Target, a polymerase nucleotidyl transferase domain-containing protein from Sulfuracidifex tepidarius: MSLKRQNNNLEEPISHMKNYQQGREKRSEERESEEVREYTSILCRGYSVILFGSRARNTNGPESDYDLLVIGKRCPPTPSSSAVDIHFVDLSSLERCVRDFDLVVIDAFYDGKLICDPLKVGGVRKLVMKRVEGLIRTENGWETV

Starting binder, a 70-residue minibinder: MRQILFQVKIRPRGERPELLLMLIVARRIARVLRERGIRRQDAIIEIERERRRGSYRYFVRIFYDPRRLQ

Structure prediction before any mutation:
């Protein structure tokens, strides 16, 4: 028995709580990831989907949302998970969003991860790369020179 | 003039007055200005808000004259 058995050491209760919190966070994150995969698999039947934001850049924390750019011809169904943050762009508006520097569209094509592309919009990345030519990429945005 | 463009995403716990959300955005703007030596009075700041399910996304555009840097 360690010195902690002396009954006045509060670190054992604190350590026990940290282990419980870590276990709960891991199970919650696994559940969220599964829910996101299920939702995107449904979307991929008719929408092009790009994961962007901190999870795509691998700068996320455990409570970070899954930021999805969803491109299609009509508003997508609402996800069951509150961890999913949808930014919808109508397919017909996509190139205009690039021209007008829609920051979500620019960031998604610049450093997002293409999940699926049944609408064949992957080539828009070339438009984005041209649109940001000469700009400075910062952690969460862009700067002109 | 030069521009700085960025976004701030906020997921509040429960209902929050917009003023409190704007304080968070203001602190982020102040940090961006400080990192670049830009005085608040030398910057023009535009903010657009998008409401999402359970969150807000603020798009910030800062205009400044690089000849007036500290």
């Amino acid at each position: 028995m360690s010195l902690k058995r002396q009954n006045n050491n509060l670190e054992e209760p604190i350590s026990h709580m940290k282990n419980y919190q870590q276990g709960r966070e891991k199970r919650s994150e696994e559940r969220e990831s599964e829910e996101v995969r299920e939702y995107t698999s449904i979307l991929c039947r008719g929408y092009s989907v790009i994961l962007f934001g901190s999870r795509a850049r691998n700068t996320n924390g455990p409570e970070s949302d899954y930021d999805l750019l969803v491109i299609g011809k009509r508003c997508p169904p609402t996800p069951s998970s509150s961890a999913v943050d949808i930014h919808f762009v109508d397919l017909s508006s996509l190139e205009r969003c690039v021209r007008d520097f829609d920051l979500v569209v620019i960031d998604a094509f610049y450093d997002g991860k293409l999940i699926c592309d049944p609408l064949k919009v992957g080539g828009v990345r070339k438009l984005v790369m041209k649109r940001v030519e000469g700009l400075i990429r910062t952690e969460n945005g862009w700067e002109t020179v | 003039m030069r521009q700085i463009l960025f976004q701030v995403k906020i997921r509040p716990r429960g209902e929050r007055p917009e003023l409190l959300l704007m304080l968070i955005v203001a602190r982020r703007i102040a940090r961006v200005l400080r990192e670049r030596g830009i005085r608040r009075q030398d910057a023009i700041i535009e903010i657009e808000r998008e409401r999402r399910r359970g969150s807000y996304r603020y798009f910030v555009r800062i205009f400044y004259d690089p000849r007036r840097l500290q």

At one end of the site, the binder's first strand pairs with the target's backbone at W142 and T144. In the middle, binder L5, Q7 and F59 lie against a hydrophobic patch formed by target F101, L103 and V104. At the other end, binder K9, R11 and R57 meet the target's acidic D65, D67 and D85, while binder R52 and R53 reach target H87 and the loop beginning at T78.

All structures and binding effects here are predictions from modelled interfaces, not measurements. Each step mutates the reference, meaning the best design so far. Mutations always belong to the binder, and the partners they touch belong to the target.

The first step is L5→K + R52→I + R53→D. L5 rests on F101, R52 hydrogen-bonds to H87, and R53 holds the backbone of P79. Predicted affinity stands below that of the reference. K5 keeps the strand pairing, but I52 and D53 only graze the target. Trading two arginines for a hydrophobe and an acid plausibly suits this acidic surface poorly.

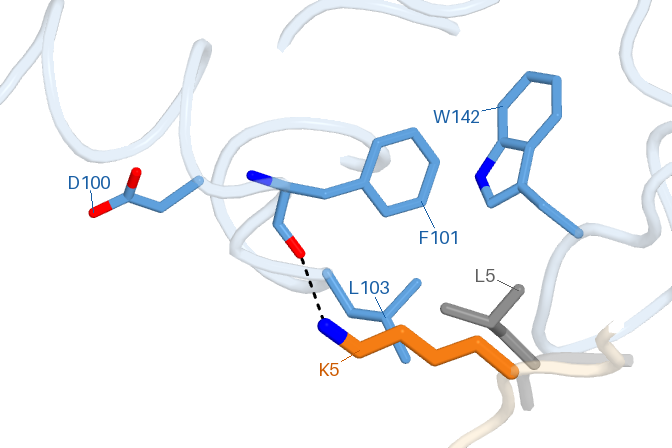
L5→K near target F101, L103 and W142, with the old side chain gray, the new one orange and target residues blue. Each close-up shows one of several predicted models, with close polar atoms joined by dashes; the text counts only contacts that most of the models share.

Next comes R28→E + E50→R + G54→N. R28 brushes N140, E50 brushes H87, and G54 has no lasting contact. The modelled interaction benefits, and this variant becomes the reference. R50 forms a salt bridge with D102, and N54 hydrogen-bonds to the backbone of S82 and V84. Either new link could explain the gain, while E28 touches nothing consistently.

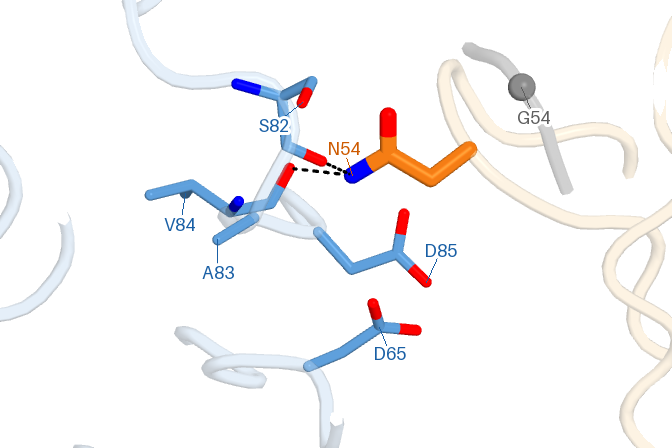
G54→N beside target D65 and S82 to D85.

R31→E + R68→F changes two residues with no stable partner. The variant is predicted to perform on par with the reference, which stays. The pose shifts and E31 grazes target K4, but neither position gains a firm contact.

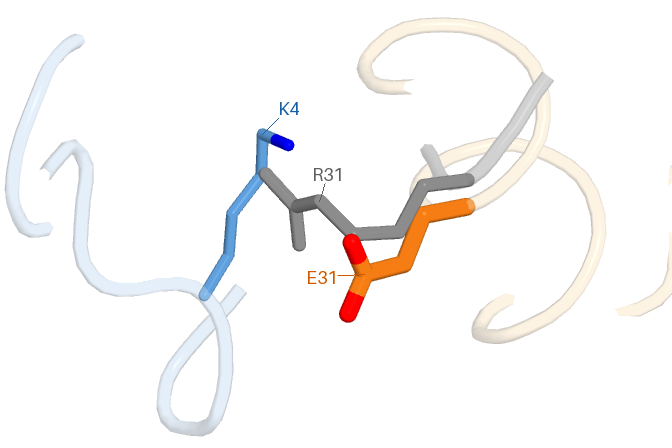
R31→E with target K4.

R50→E + N54→G + D65→K changes the arginine paired with D102, the asparagine bonded to S82 and V84, and the binder's own D65, which has no partner. The combination reduces predicted affinity. None of the new residues engages the target, which supports the idea that position 50, 54 or both drove the earlier gain.

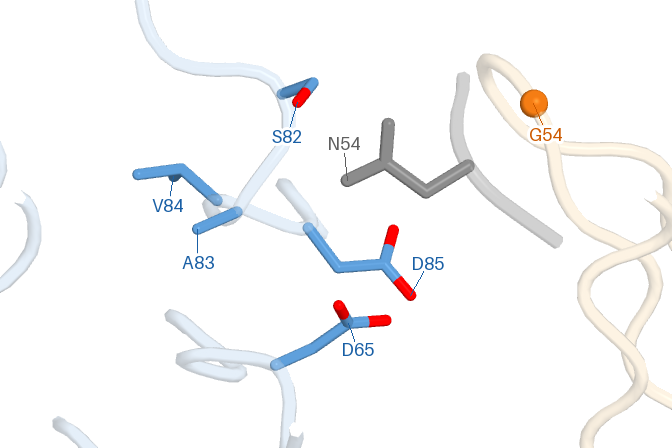
N54→G beside target D65 and S82 to D85.

In R36→S + R40→L + R53→G, R36 starts out paired with E143, R40 is free, and R53 bonds to the backbone of P79 and S81. The prediction is a large impairment. Both anchors vanish, and binder R52 lets go of H87. Glycine may also loosen the binder's loop, though its effect cannot be separated from the lost salt bridge.

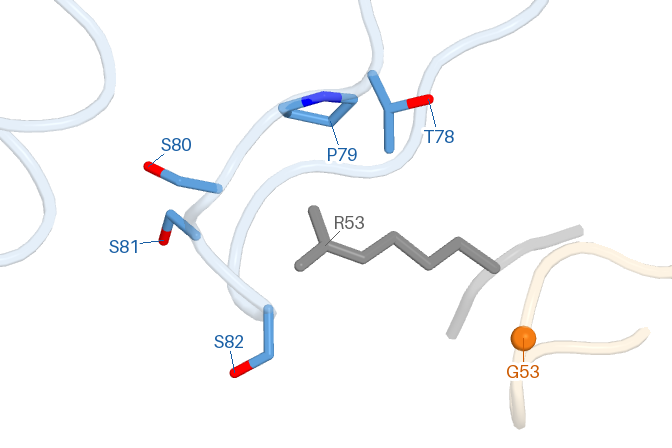
R53→G against the target loop from T78 to S82.

K9→R + N54→G + F59→R alters the lysine bridging D65 and D67, the asparagine on S82 and V84, and the ring lying on L103 and V104. Predicted affinity sinks far below the reference. The model finds no reliable pose, so there are no contacts to interpret. Forcing a charge against the hydrophobic patch is one plausible cause.

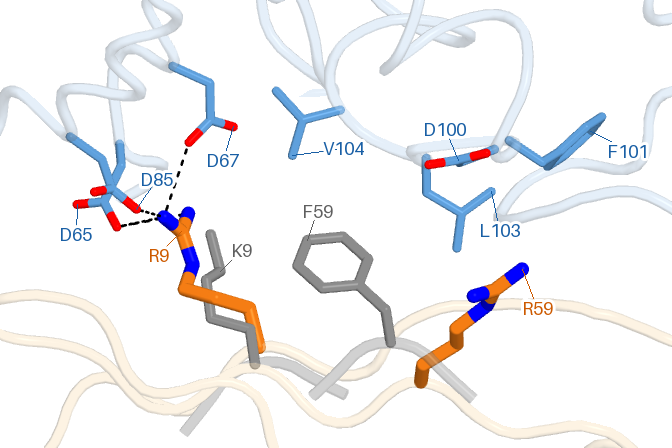
K9→R and F59→R with target D65, D67, D85, F101, L103 and V104.

L5→V + F6→S + R57→H replaces residues that touch F101, N140 and the D67/D85 pair, respectively. Computed affinity ends up far beneath that of the reference. V5 still packs and pairs, but S6 and H57 make only glancing contact. Histidine, shorter and mostly uncharged, probably cannot stand in for arginine's salt bridges.

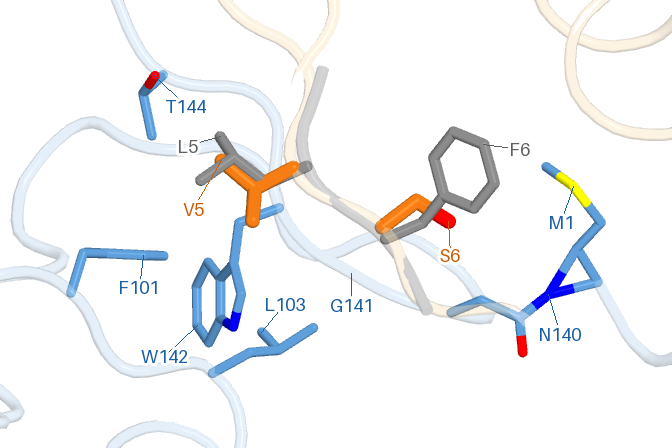
L5→V and F6→S near target F101, L103, N140 and W142.

R52→G + N54→I changes the residue bonded to H87 and the one bonded to S82 and V84. The modelled interaction is essentially unaffected, and the reference is kept. G52 hardly reaches the target, but I54 packs on D65 and D85 and bonds to D85 through its own backbone. These gains may offset the losses.

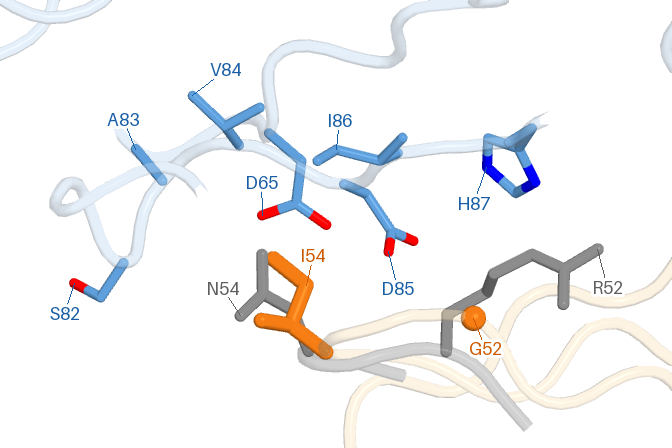
N54→I and R52→G beside target D65 and S82 to H87.

In R2→Y + F6→Q + R52→K, the original residues rest on V145, N140 and H87. The variant is expected to do about as well as the reference and is not carried forward. Each replacement keeps its predecessor's packing partner, and K52 bonds to the backbone of I86, so these positions seem tolerant.

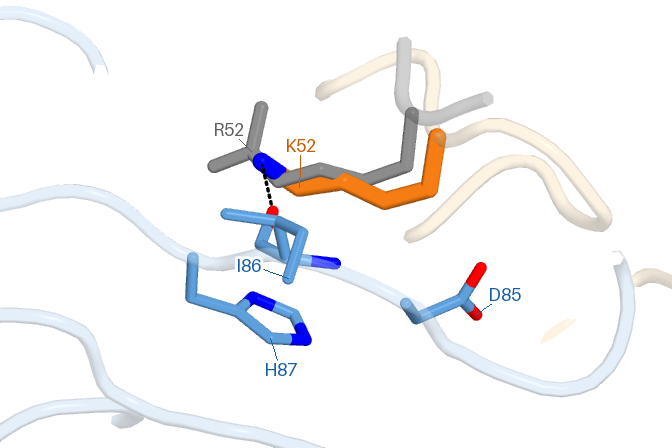
R52→K with target D85, I86 and H87.

R2→K + R52→A again varies the contacts with V145 and H87. The pair is roughly neutral for predicted affinity, leaving the reference in place. K2 adds a bond to the V145 backbone, while A52 scarcely touches anything. The hydrogen bond to H87 appears dispensable.

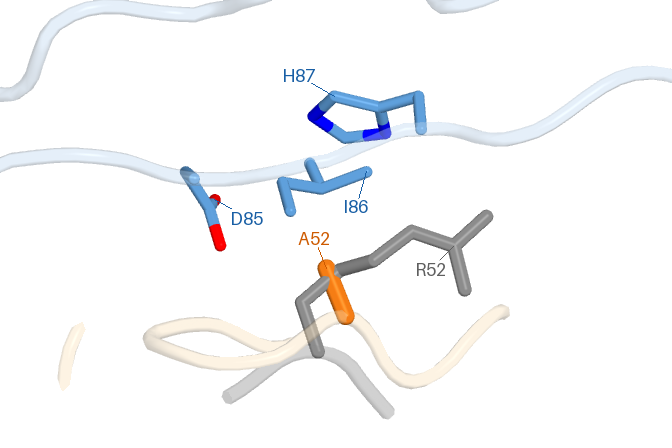
R52→A with target D85, I86 and H87.

Q3→E + N54→T + R57→Y follows. Q3 pairs with T144 through its backbone, N54 holds S82 and V84, and R57 bridges D67 and D85. This is a probable improvement, and it becomes the reference. E3 pairs as before. T54 hydrogen-bonds to D65 and D85 and packs on both and on A83, while Y57 bonds to D67 and D85 and lies against D85 and H87. Hydroxyl groups on snugly packed side chains seem to suit these carboxylates, though neither residue can take sole credit.

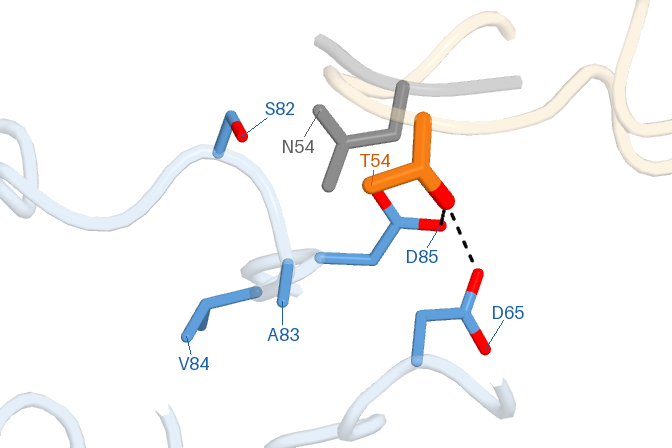
N54→T beside target D65 and S82 to D85.

E18→R + R31→E + Q41→E involves three residues without lasting target contacts. Affinity probably stays level with the reference, which is retained. The replacements make no contacts either, suggesting that charge matters little at these positions.

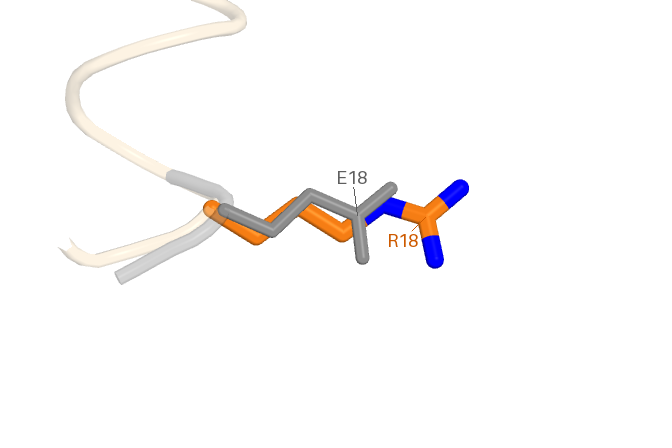
E18→R, with no target residue near enough to draw.

R16→M + T54→N changes a free loop arginine and the threonine seated on D65 and D85. Predicted affinity falls well short of the reference, and no dependable pose emerges. Asparagine was accommodated alongside binder R57, so it may fit less well with Y57, although an indirect effect of M16 remains possible.

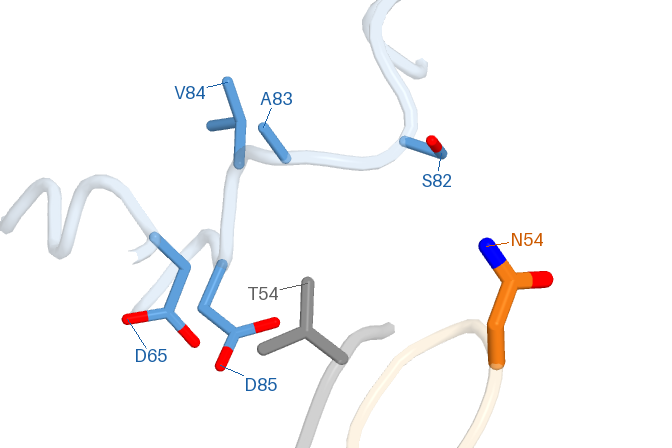
T54→N, overlaid on the earlier design's pose, beside target D65 and S82 to D85.

In R2→K + R50→L + Y57→H, the outgoing residues hold V145, D102 and the D67/D85/H87 group. The modelled interaction suffers badly. K2 preserves its contacts, but L50 cannot form the salt bridge and H57 keeps only a bond to D85. Losing the links to D102 and D67 is the likely cost.

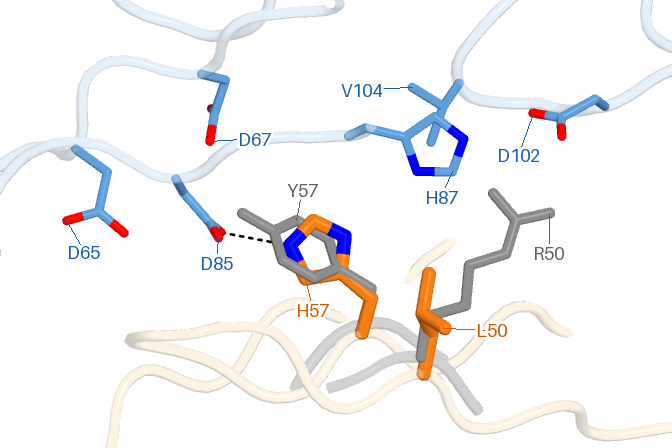
Y57→H and R50→L with target D67, D85, H87 and D102.

K9→D + R52→Q changes the lysine between D65 and D67 and an arginine that now touches D85 and the I86 backbone. The variant is predicted to perform far worse than the reference. Q52 packs on H87, but D9 has no partner. Since position 52 has been forgiving, repulsion between D9 and the target's aspartates is the stronger suspect.

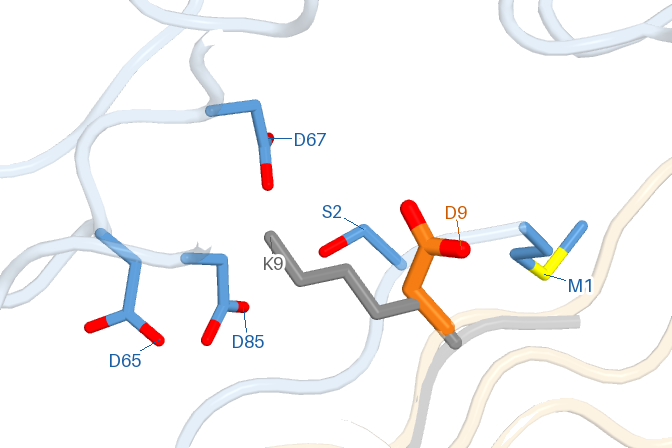
K9→D near target D65, D67 and D85.

R2→F + L5→M replaces the residues on V145 and F101. Together they enhance predicted affinity and give a new reference. F2 packs on V145, and M5 keeps the strand pairing while lying against both F101 and W142. Methionine's longer, flexible chain may fill this space better, though F2 could contribute too. Binder R61 also comes close to the like-charged target R131.

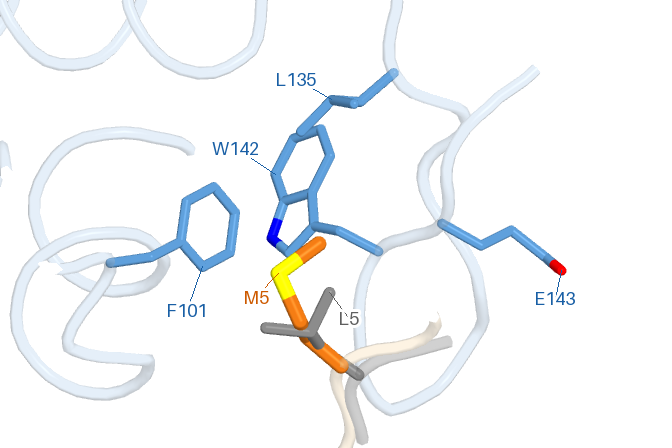
L5→M among target F101, L135, W142 and E143.

Q7→N + T54→G + Y57→R alters the residue paired with the N140 backbone and the two hydroxyl donors facing D85. The computed result is a severe impairment. N7 keeps its pairing and R57 makes salt bridges to D67 and D85, but G54 loses all contact, and binder R53 slips from S82 and D85. Added charge apparently cannot replace the close fit of threonine and tyrosine.

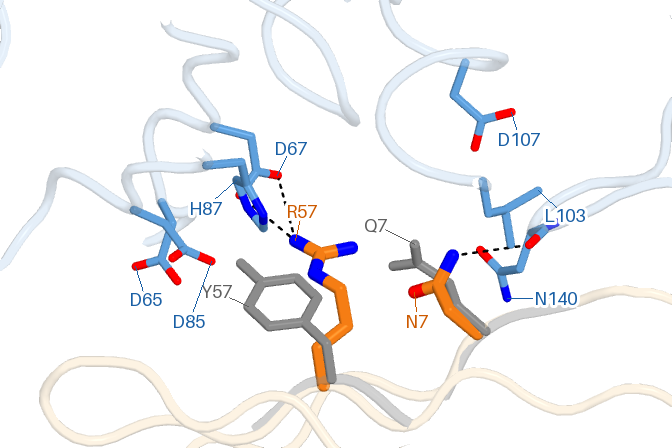
Y57→R and Q7→N with target D67, D85, H87, L103 and N140.

In F6→T + K9→H + R52→L, F6 only skims the target, K9 bridges D65 and D67, and R52 touches D85 and I86. Predicted affinity drops far below the reference. T6 bonds to the N140 backbone and L52 packs on D85 and H87, but H9 forms neither salt bridge. That loss is the likeliest cause, even though binder R11 picks up bridges to D65 and D85.

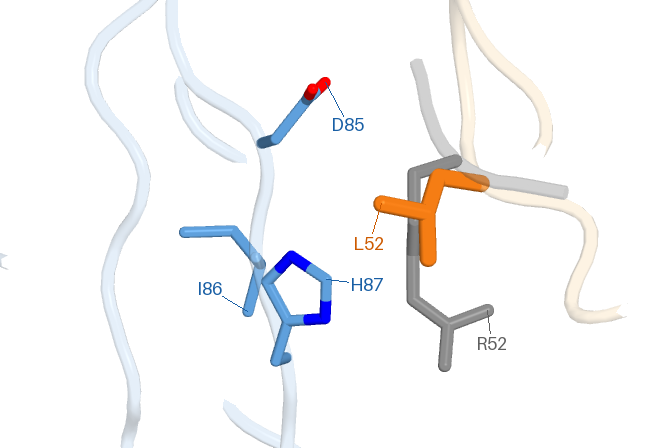
R52→L with target D85, I86 and H87.

The best design overall carries R2→F + Q3→E + L5→M + R28→E + E50→R + G54→T + R57→Y. It has a confidently modelled interface and is predicted to bind far better than the starting binder.

Final binder: MFEIMFQVKIRPRGERPELLLMLIVAREIARVLRERGIRRQDAIIEIERRRRRTSYYYFVRIFYDPRRLQ

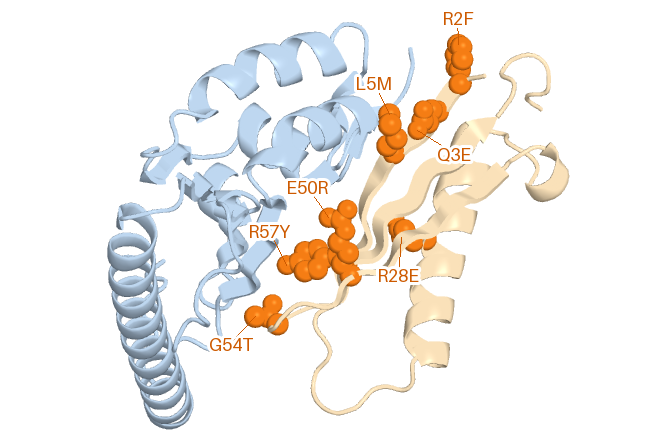
The final complex, with the target pale blue, the binder pale orange and side chains that differ from the start as orange spheres.

The predictions favor a binder whose first strand pairs with target N140, W142 and T144, with hydrophobic side chains alongside: methionine at binder position 5 on F101 and W142, and phenylalanine at 59 on L103 and V104. At the target's D65, D67 and D85, they favor lysine at 9 together with the closely packed hydroxyls of threonine at 54 and tyrosine at 57. Arginines at 36, 50 and 53 hold target E143, D102 and the P79 to S82 loop.

Binder positions 2 and 52, and those away from the interface, appear to leave room for variation. The models argue against aspartate or histidine at 9, glycine at 54, histidine at 57, a charge at 59, and removing the three anchoring arginines. Because the mutations always came in groups, each of these preferences is an inference from combined changes.